Our target is CsgE from Salmonella typhi, a component of the machinery that exports and assembles curli fibres. The site we are looking at spans several strands, their neighbouring loops and one face of a helix.

Here is the target: NEVEVEVPGLLTDHTVSSIGHEFYRAFSDKWESEYTGNLTINERPSARWGSWITITVNQDVIFQTFLFPMKRDFEKTVVFALAQTEEALNRRQIDQTLLSTSDLARDEF

And here is our starting nanobody: EVQLVESGGGLVQPGGSLRLSCAASGFTSSLPVMSWVRQAPGKGLEWVATIITYLDRTDYVDSVKGRFTISRDNAKKSLYLQMNSLRAEDTAVYYCAKPNYRGGEITYDYRGQGTLVTVSS

Predicted complex (target, then binder):
């Protein structure tokens, strides 16, 4: 009888440069996932070759790479990041389910 | 658990060549960024080369440009460093590493046991 509304996951922009914000926007525009938790896209400058991008769940890094401004490299990075993040979240959800079941059975007595 | 195992080091004369290999096992996902770093006796780690595997993009420390080539065999999940025109200054333990951002900088703590390269007359 109760209608349950799925709350979409939050994608937080912690990027700092214009190319970093562009990465966040491109990622966000294409991100389609049933994951309901928070993802954060972080950027740290690298003196040598653009920015270090990390995608985190809380403080756990689930994907990281260098981000370059050249259009072809940029587009490939967005596509790769989307695929790898989805795969990492799926693996993480399976692991958390197994751990929670095991921990509950052992800890609750 | 992920393991990185370097091999291919040895003793070589100046001007010679070696090819280092790094086997990666236990990875369930792709490794988008891989690096070679080295440590000369009594010194800290020095970054040597990096490959961004899905871009076929590489970069090198200036002292090895034109002499060293980083590459990867995606099917075998192996990383290579072809070292040509070796110099005495290249003497070091060489490690393949998975770079990570920690403490405000890129670190190479995730690496194998290393393989020794000695360049001597």
């Amino acid at each position: 009888n109760e209608v349950e509304v799925e709350v979409p996951g939050l994608l937080t922009d912690h990027t700092v440069s214009s190319i970093g914000h562009e990465f966040y926007r491109a990622f966000s525009d294409k991100w389609e996932s049933e994951y309901t938790g928070n993802l954060t896209i972080n950027e740290r400058p690298s003196a040598r070759w653009g920015s270090w991008i990390t995608i985190t769940v809380n403080q756990d890094v689930i994907f990281q790479t260098f981000l370059f401004p050249m259009k072809r490299d940029f587009e490939k990075t967005v596509v790769f990041a989307l695929a790898q993040t989805e795969e990492a979240l799926n693996r993480r959800q399976i692991d958390q389910t197994l751990l929670s079941t095991s921990d509950l059975a052992r800890d609750e007595f | 658990e992920v393991q990185l195992v370097e091999s291919g080091g040895g003793l070589v004369q100046p001007g010679g060549s070696l090819r280092l290999s790094c086997a990666a096992s236990g990875f369930t996902s792709s490794l988008p960024v891989m690096s070679w770093v080295r440590q000369a006796p009594g010194k800290g780690l020095e970054w040597v080369a990096t490959i961004i595997t899905y871009l076929d993009r590489t970069d090198y420390v200036d002292s090895v440009k034109g002499r060293f080539t980083i590459s990867r065999d995606n099917a075998k999940k192996s990383l290579y460093l072809q070292m040509n025109s070796l110099r005495a200054e290249d003497t070091a333990v060489y490690y393949c590493a998975k770079p990570n951002y920690r403490g405000g900088e890129i670190t190479y703590d995730y690496r194998g046991q290393g393989t020794l390269v000695t360049v001597s007359s």

Every structure and outcome you will meet is a computed prediction, and none comes from an experiment. Numbering runs sequentially along each chain, without an antibody scheme.

At the start, the binder's CDR1 rests P32 against target F63 and F80. In CDR2, Y54, L55 and R57 meet the helix carrying target D73, K76, T77 and F80. CDR3 reaches target R44, W52 and Q64, while framework W47 lies against target R48 and W49. Each round makes substitutions in the best design so far, the current lead.

We begin with T53→L and Y101→W, and the predicted verdict is destabilizing for binding. Binder position 53 makes no lasting contact either way. In CDR3, tryptophan spreads over more of the target and bonds to Q64 through its backbone, but gives up tyrosine's hydrogen bond to target R44. Binder W47 and T50 also leave target W49. These losses may outweigh the added surface, and we keep the starting design.

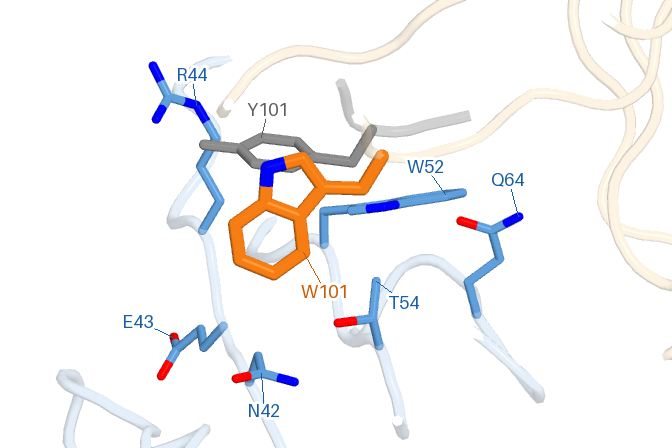
Y101→W beside target R44, W52 and Q64, with the old side chain gray, the new one orange and target residues blue. Each close-up shows one of several predicted models, with close polar atoms joined by dashes; the text goes by what most predictions agree on, which may be fewer bonds.

With V33→T and Y54→S, predicted target engagement is greatly reduced. The valine lay against target W52, T65 and F66, while the tyrosine covered the helix and hydrogen-bonded to target T65 and T77. Both replacements offer less nonpolar surface, a plausible cause, but the variant cannot be placed reliably.

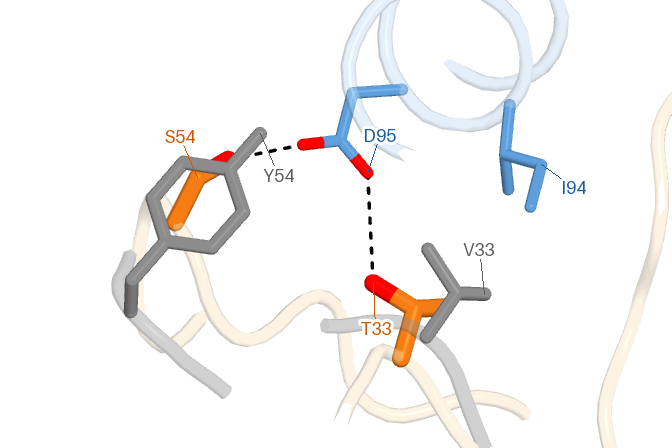
Y54→S and V33→T near target I94 and D95, with the old binder laid onto the new pose.

Relative to the current lead, S30→Y, Y101→W and E105→D leave the modelled association about the same. The CDR1 tyrosine settles against target F80 and Q84, which serine only grazed, while W101 again lacks the bond to target R44. Position 105 stays out of steady contact. A gain and a loss may be cancelling, and the lead stands.

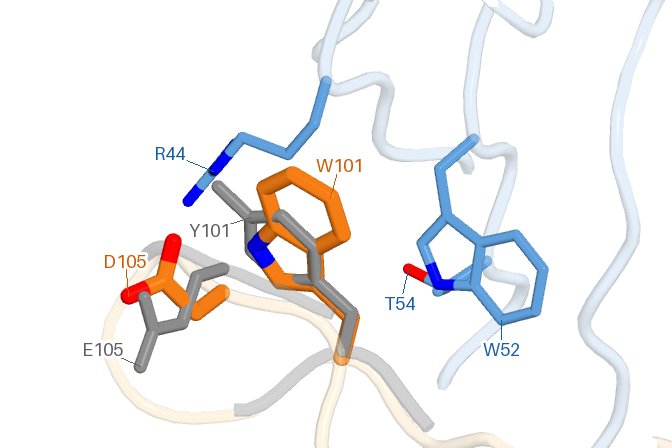
Y101→W and E105→D with target R44, W52 and T54.

Next come L31→S, K98→M and N100→V, probably a neutral change in the prediction. Binder positions 31 and 98 have little or no contact before or after. Valine cannot make asparagine's hydrogen bond to target Q64, so that bond appears dispensable in this setting. Nothing is carried forward.

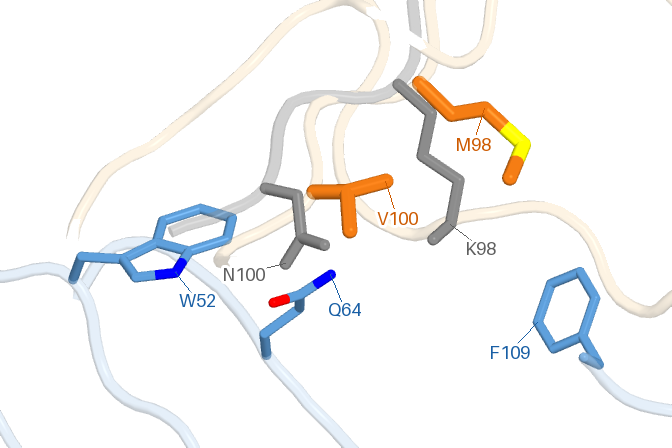
N100→V and K98→M with target W52, Q64 and F109.

Checked in silico, S30→Y with Y101→W looks like a wash. Y30 now hydrogen-bonds to the backbone of target I62, and W101 adds contact with target S46. Against that, the binder loses polar links to target R44, R48 and T77. Contacts seem merely to be traded, and the lead is unchanged.

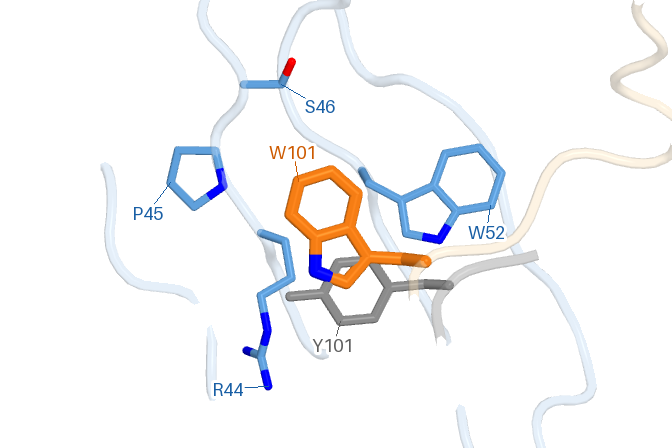
Y101→W among target R44, P45, S46 and W52.

For S30→Y, L31→S and E105→D, the predicted verdict is stabilizing for binding. The contacts do not explain it: Y30 only brushes target Q84, positions 31 and 105 make no lasting contact, and binder D59 even loses its salt bridge to target R48. All three substitutions enter the new lead, and we cannot credit any one alone.

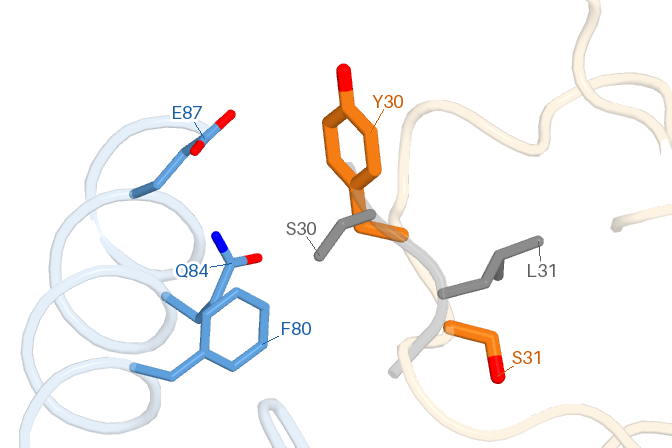
S30→Y and L31→S near target F80, Q84 and E87.

Against this lead, Y30→S and Y54→H weaken the predicted association. Serine finds the backbone of target I62 and F63. Histidine keeps a ring against target F80 and hydrogen-bonds to T77, but lacks tyrosine's bond to T65 and its contact with K76. Either substitution could be responsible, and we keep neither.

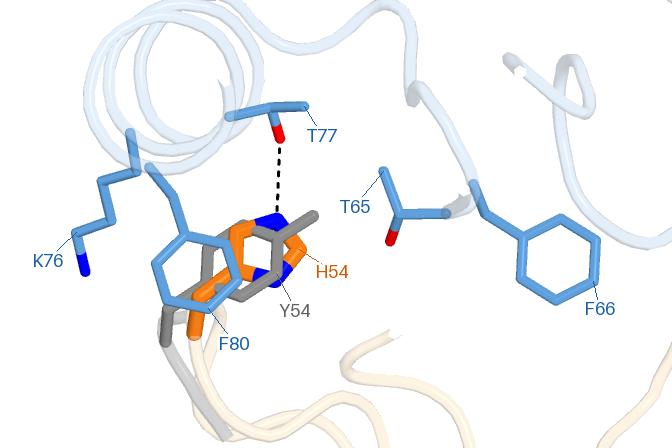
Y54→H beside target T65, K76, T77 and F80.

Now take I52→T with Y54→H: by the prediction, probably a far worse binder. Isoleucine sat against target F66 and F68, aromatic rings that suit a hydrocarbon neighbour. A smaller, polar threonine may serve them poorly, particularly with position 54 also altered, though no dependable pose emerges to show it.

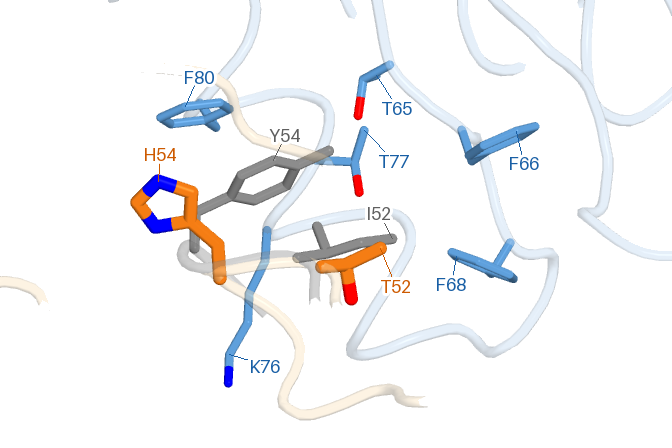
Y54→H and I52→T with target T65, F66, F68 and F80.

In silico, Y54→H with Y101→V looks like an upgrade. Histidine again bonds to target T77 and lets go of K76. Valine stays against target R44 and W52, adds F66, and bonds to R44 through its backbone, while binder N100 gains hydrogen bonds to target R44 and W52. A compact side chain may let CDR3 settle more closely. Both substitutions go forward.

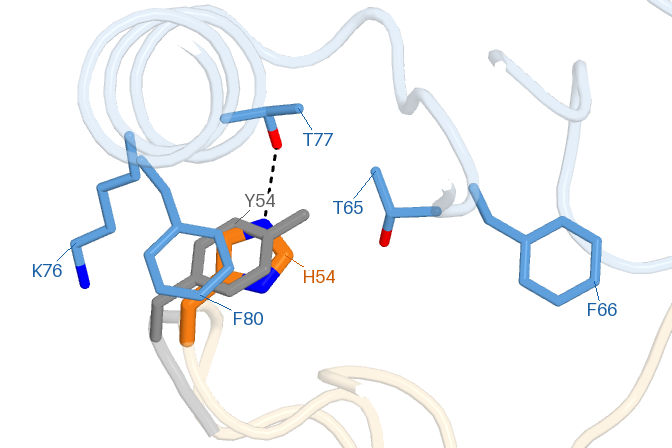
Y54→H among target T65, F66, T77 and F80.

The next round makes V101→W and Y108→F, and the computed verdict is strongly destabilizing for binding. Tryptophan touches only target R44, losing the backbone bond and the contacts with W52 and F66. Binder F108 moves against target W49, but binder T50 and D59 lose their packing there. The bulkier ring may unseat CDR3, although we cannot separate the two changes.

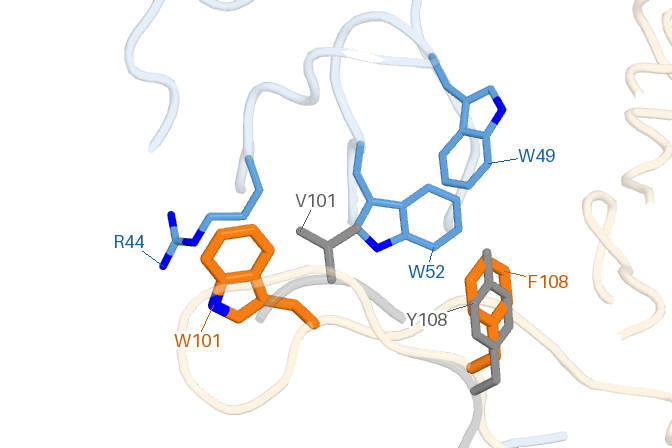
V101→W and Y108→F at target R44, W49 and W52, with the old binder laid onto the new pose.

With H54→Y and K98→M, predicted engagement improves on the current lead. The restored tyrosine hydrogen-bonds to both target T65 and T77 and reaches K76 again, while still lying against F80. Its ring and hydroxyl seem well matched to this partly nonpolar, partly polar patch. Methionine makes no steady contact, where lysine skimmed target Q64. The pair joins the lead.

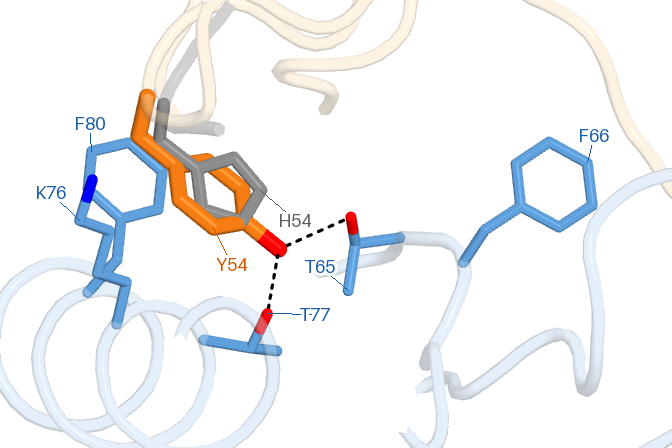
H54→Y beside target T65, K76, T77 and F80.

Relative to that lead, Y54→N and D59→Y greatly weaken the modelled association. Asparagine retains only target F80 and is presumably too short to bridge the threonines. At binder position 59, tyrosine leans on target W49 in place of aspartate's hydrogen bond. Both CDR2 positions give up polar contacts, and either may contribute.

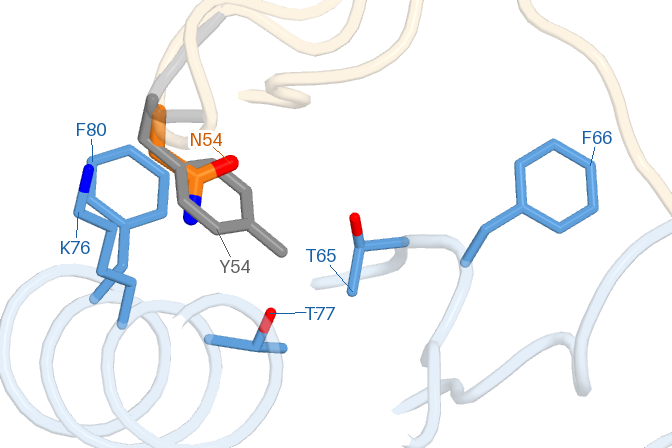
Y54→N with target T65, K76, T77 and F80.

Y30→M with L55→D is predicted to give what is probably a much poorer binder. Y30 had no lasting contact, but L55 nestled against target F68, D73 and K76. Aspartate there would put a negative charge beside an aromatic ring and another carboxylate. Repulsion is a reasonable guess, but the new pose is too uncertain to read.

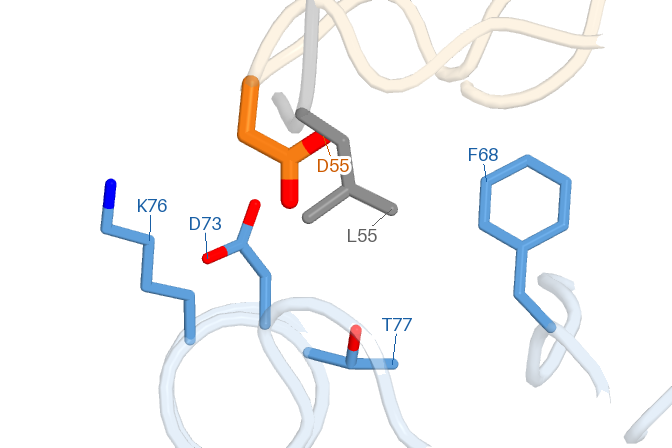
L55→D near target F68, D73, K76 and T77.

Run through the computation, V33→H and R57→M look like a major downgrade. Histidine keeps valine's contacts with target T65 and F66 and even adds hydrogen bonds. Methionine still touches target F68 but cannot replace arginine's salt bridge to D73. Binder I52 also loses target F66, so crowding at position 33, the missing charge, or both may outweigh the new bonds.

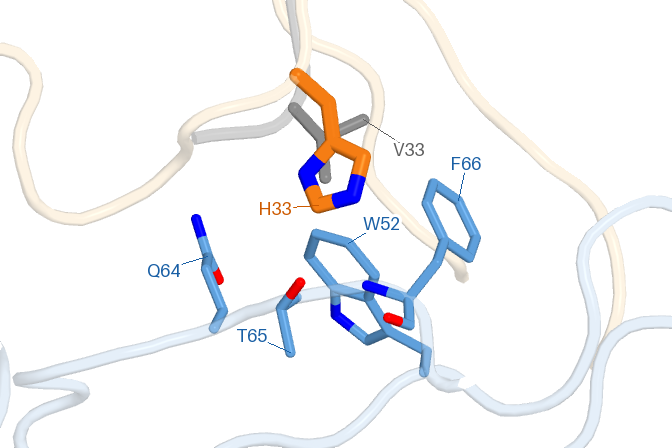
V33→H beside target W52, Q64, T65 and F66.

For S29→F and Y30→S, the predicted verdict is neutral for binding. Neither old CDR1 side chain holds the target steadily, phenylalanine finds no partner, and serine only grazes target Q84. The salt bridge from binder R57 to target D73 disappears here too, which suggests it is not essential by itself. The lead stays.

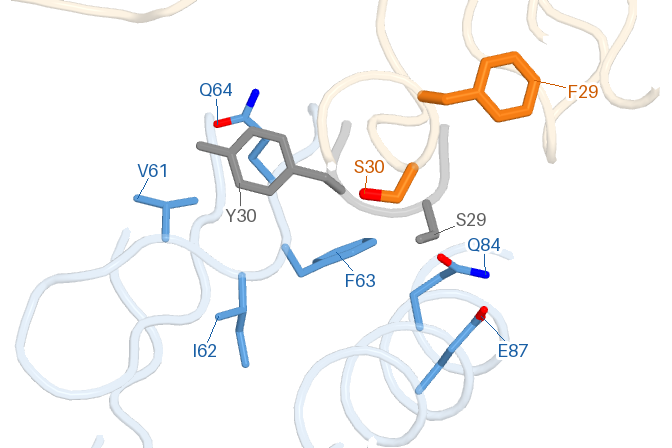
Y30→S and S29→F near target I62, F63, Q84 and E87.

With S31→L and Y54→W, computed engagement falls far below the current lead. Leucine loses the contact that serine now makes with target Q64. Tryptophan extends to target F63 and keeps the bond to T77, but drops the one to T65, and binder P32 parts from target F80. The larger ring may disturb its neighbours, though position 31 could share the blame.

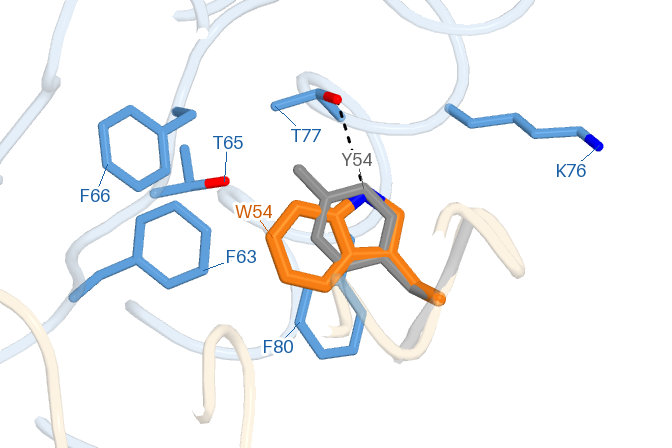
Y54→W among target F63, T65, T77 and F80.

The best design overall is therefore the lead from the H54→Y and K98→M round. It differs from the start by S30→Y, L31→S, K98→M, Y101→V and E105→D, and is predicted to be a far better binder, with a confidently modelled interface.

Here is its sequence: EVQLVESGGGLVQPGGSLRLSCAASGFTSYSPVMSWVRQAPGKGLEWVATIITYLDRTDYVDSVKGRFTISRDNAKKSLYLQMNSLRAEDTAVYYCAMPNVRGGDITYDYRGQGTLVTVSS

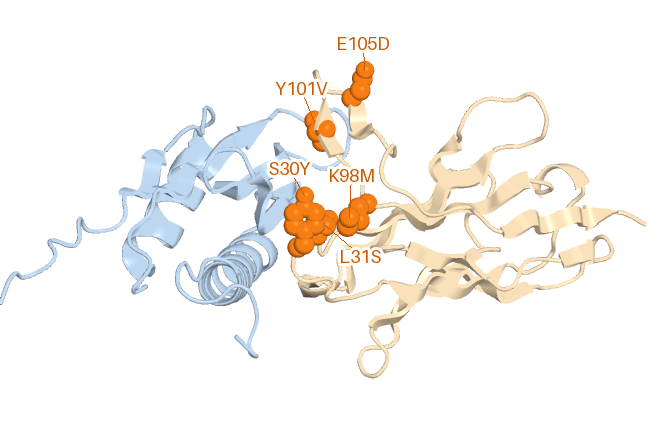
The whole final complex, with the target pale blue, the binder pale orange and side chains that differ from the start as orange spheres.

So what does CsgE want from a binder? The predictions favor tyrosine at binder position 54, its ring against target K76 and F80 and its hydroxyl able to bond to T65 and T77. Histidine can serve in some combinations. Around it they favor modest nonpolar side chains, binder P32, V33, I52 and L55, covering the target's phenylalanines, with R57 beside target F68 and D73.

In CDR3, they favor a compact valine at 101 next to a hydrogen-bonding N100, facing target R44 and W52. Binder W47, T50, D59 and I106 attend to the target loop at R48 and W49, and a small S31 fits against target Q64. Binder positions 29 and 30 appear more forgiving.

Because substitutions always came in groups, the warnings are inferences. The predictions argue against serine, asparagine or tryptophan at binder position 54, polar or charged replacements at 33, 52 and 55, and tryptophan in place of V101. On this surface, they favor side chains that fit while leaving their neighbours' contacts intact.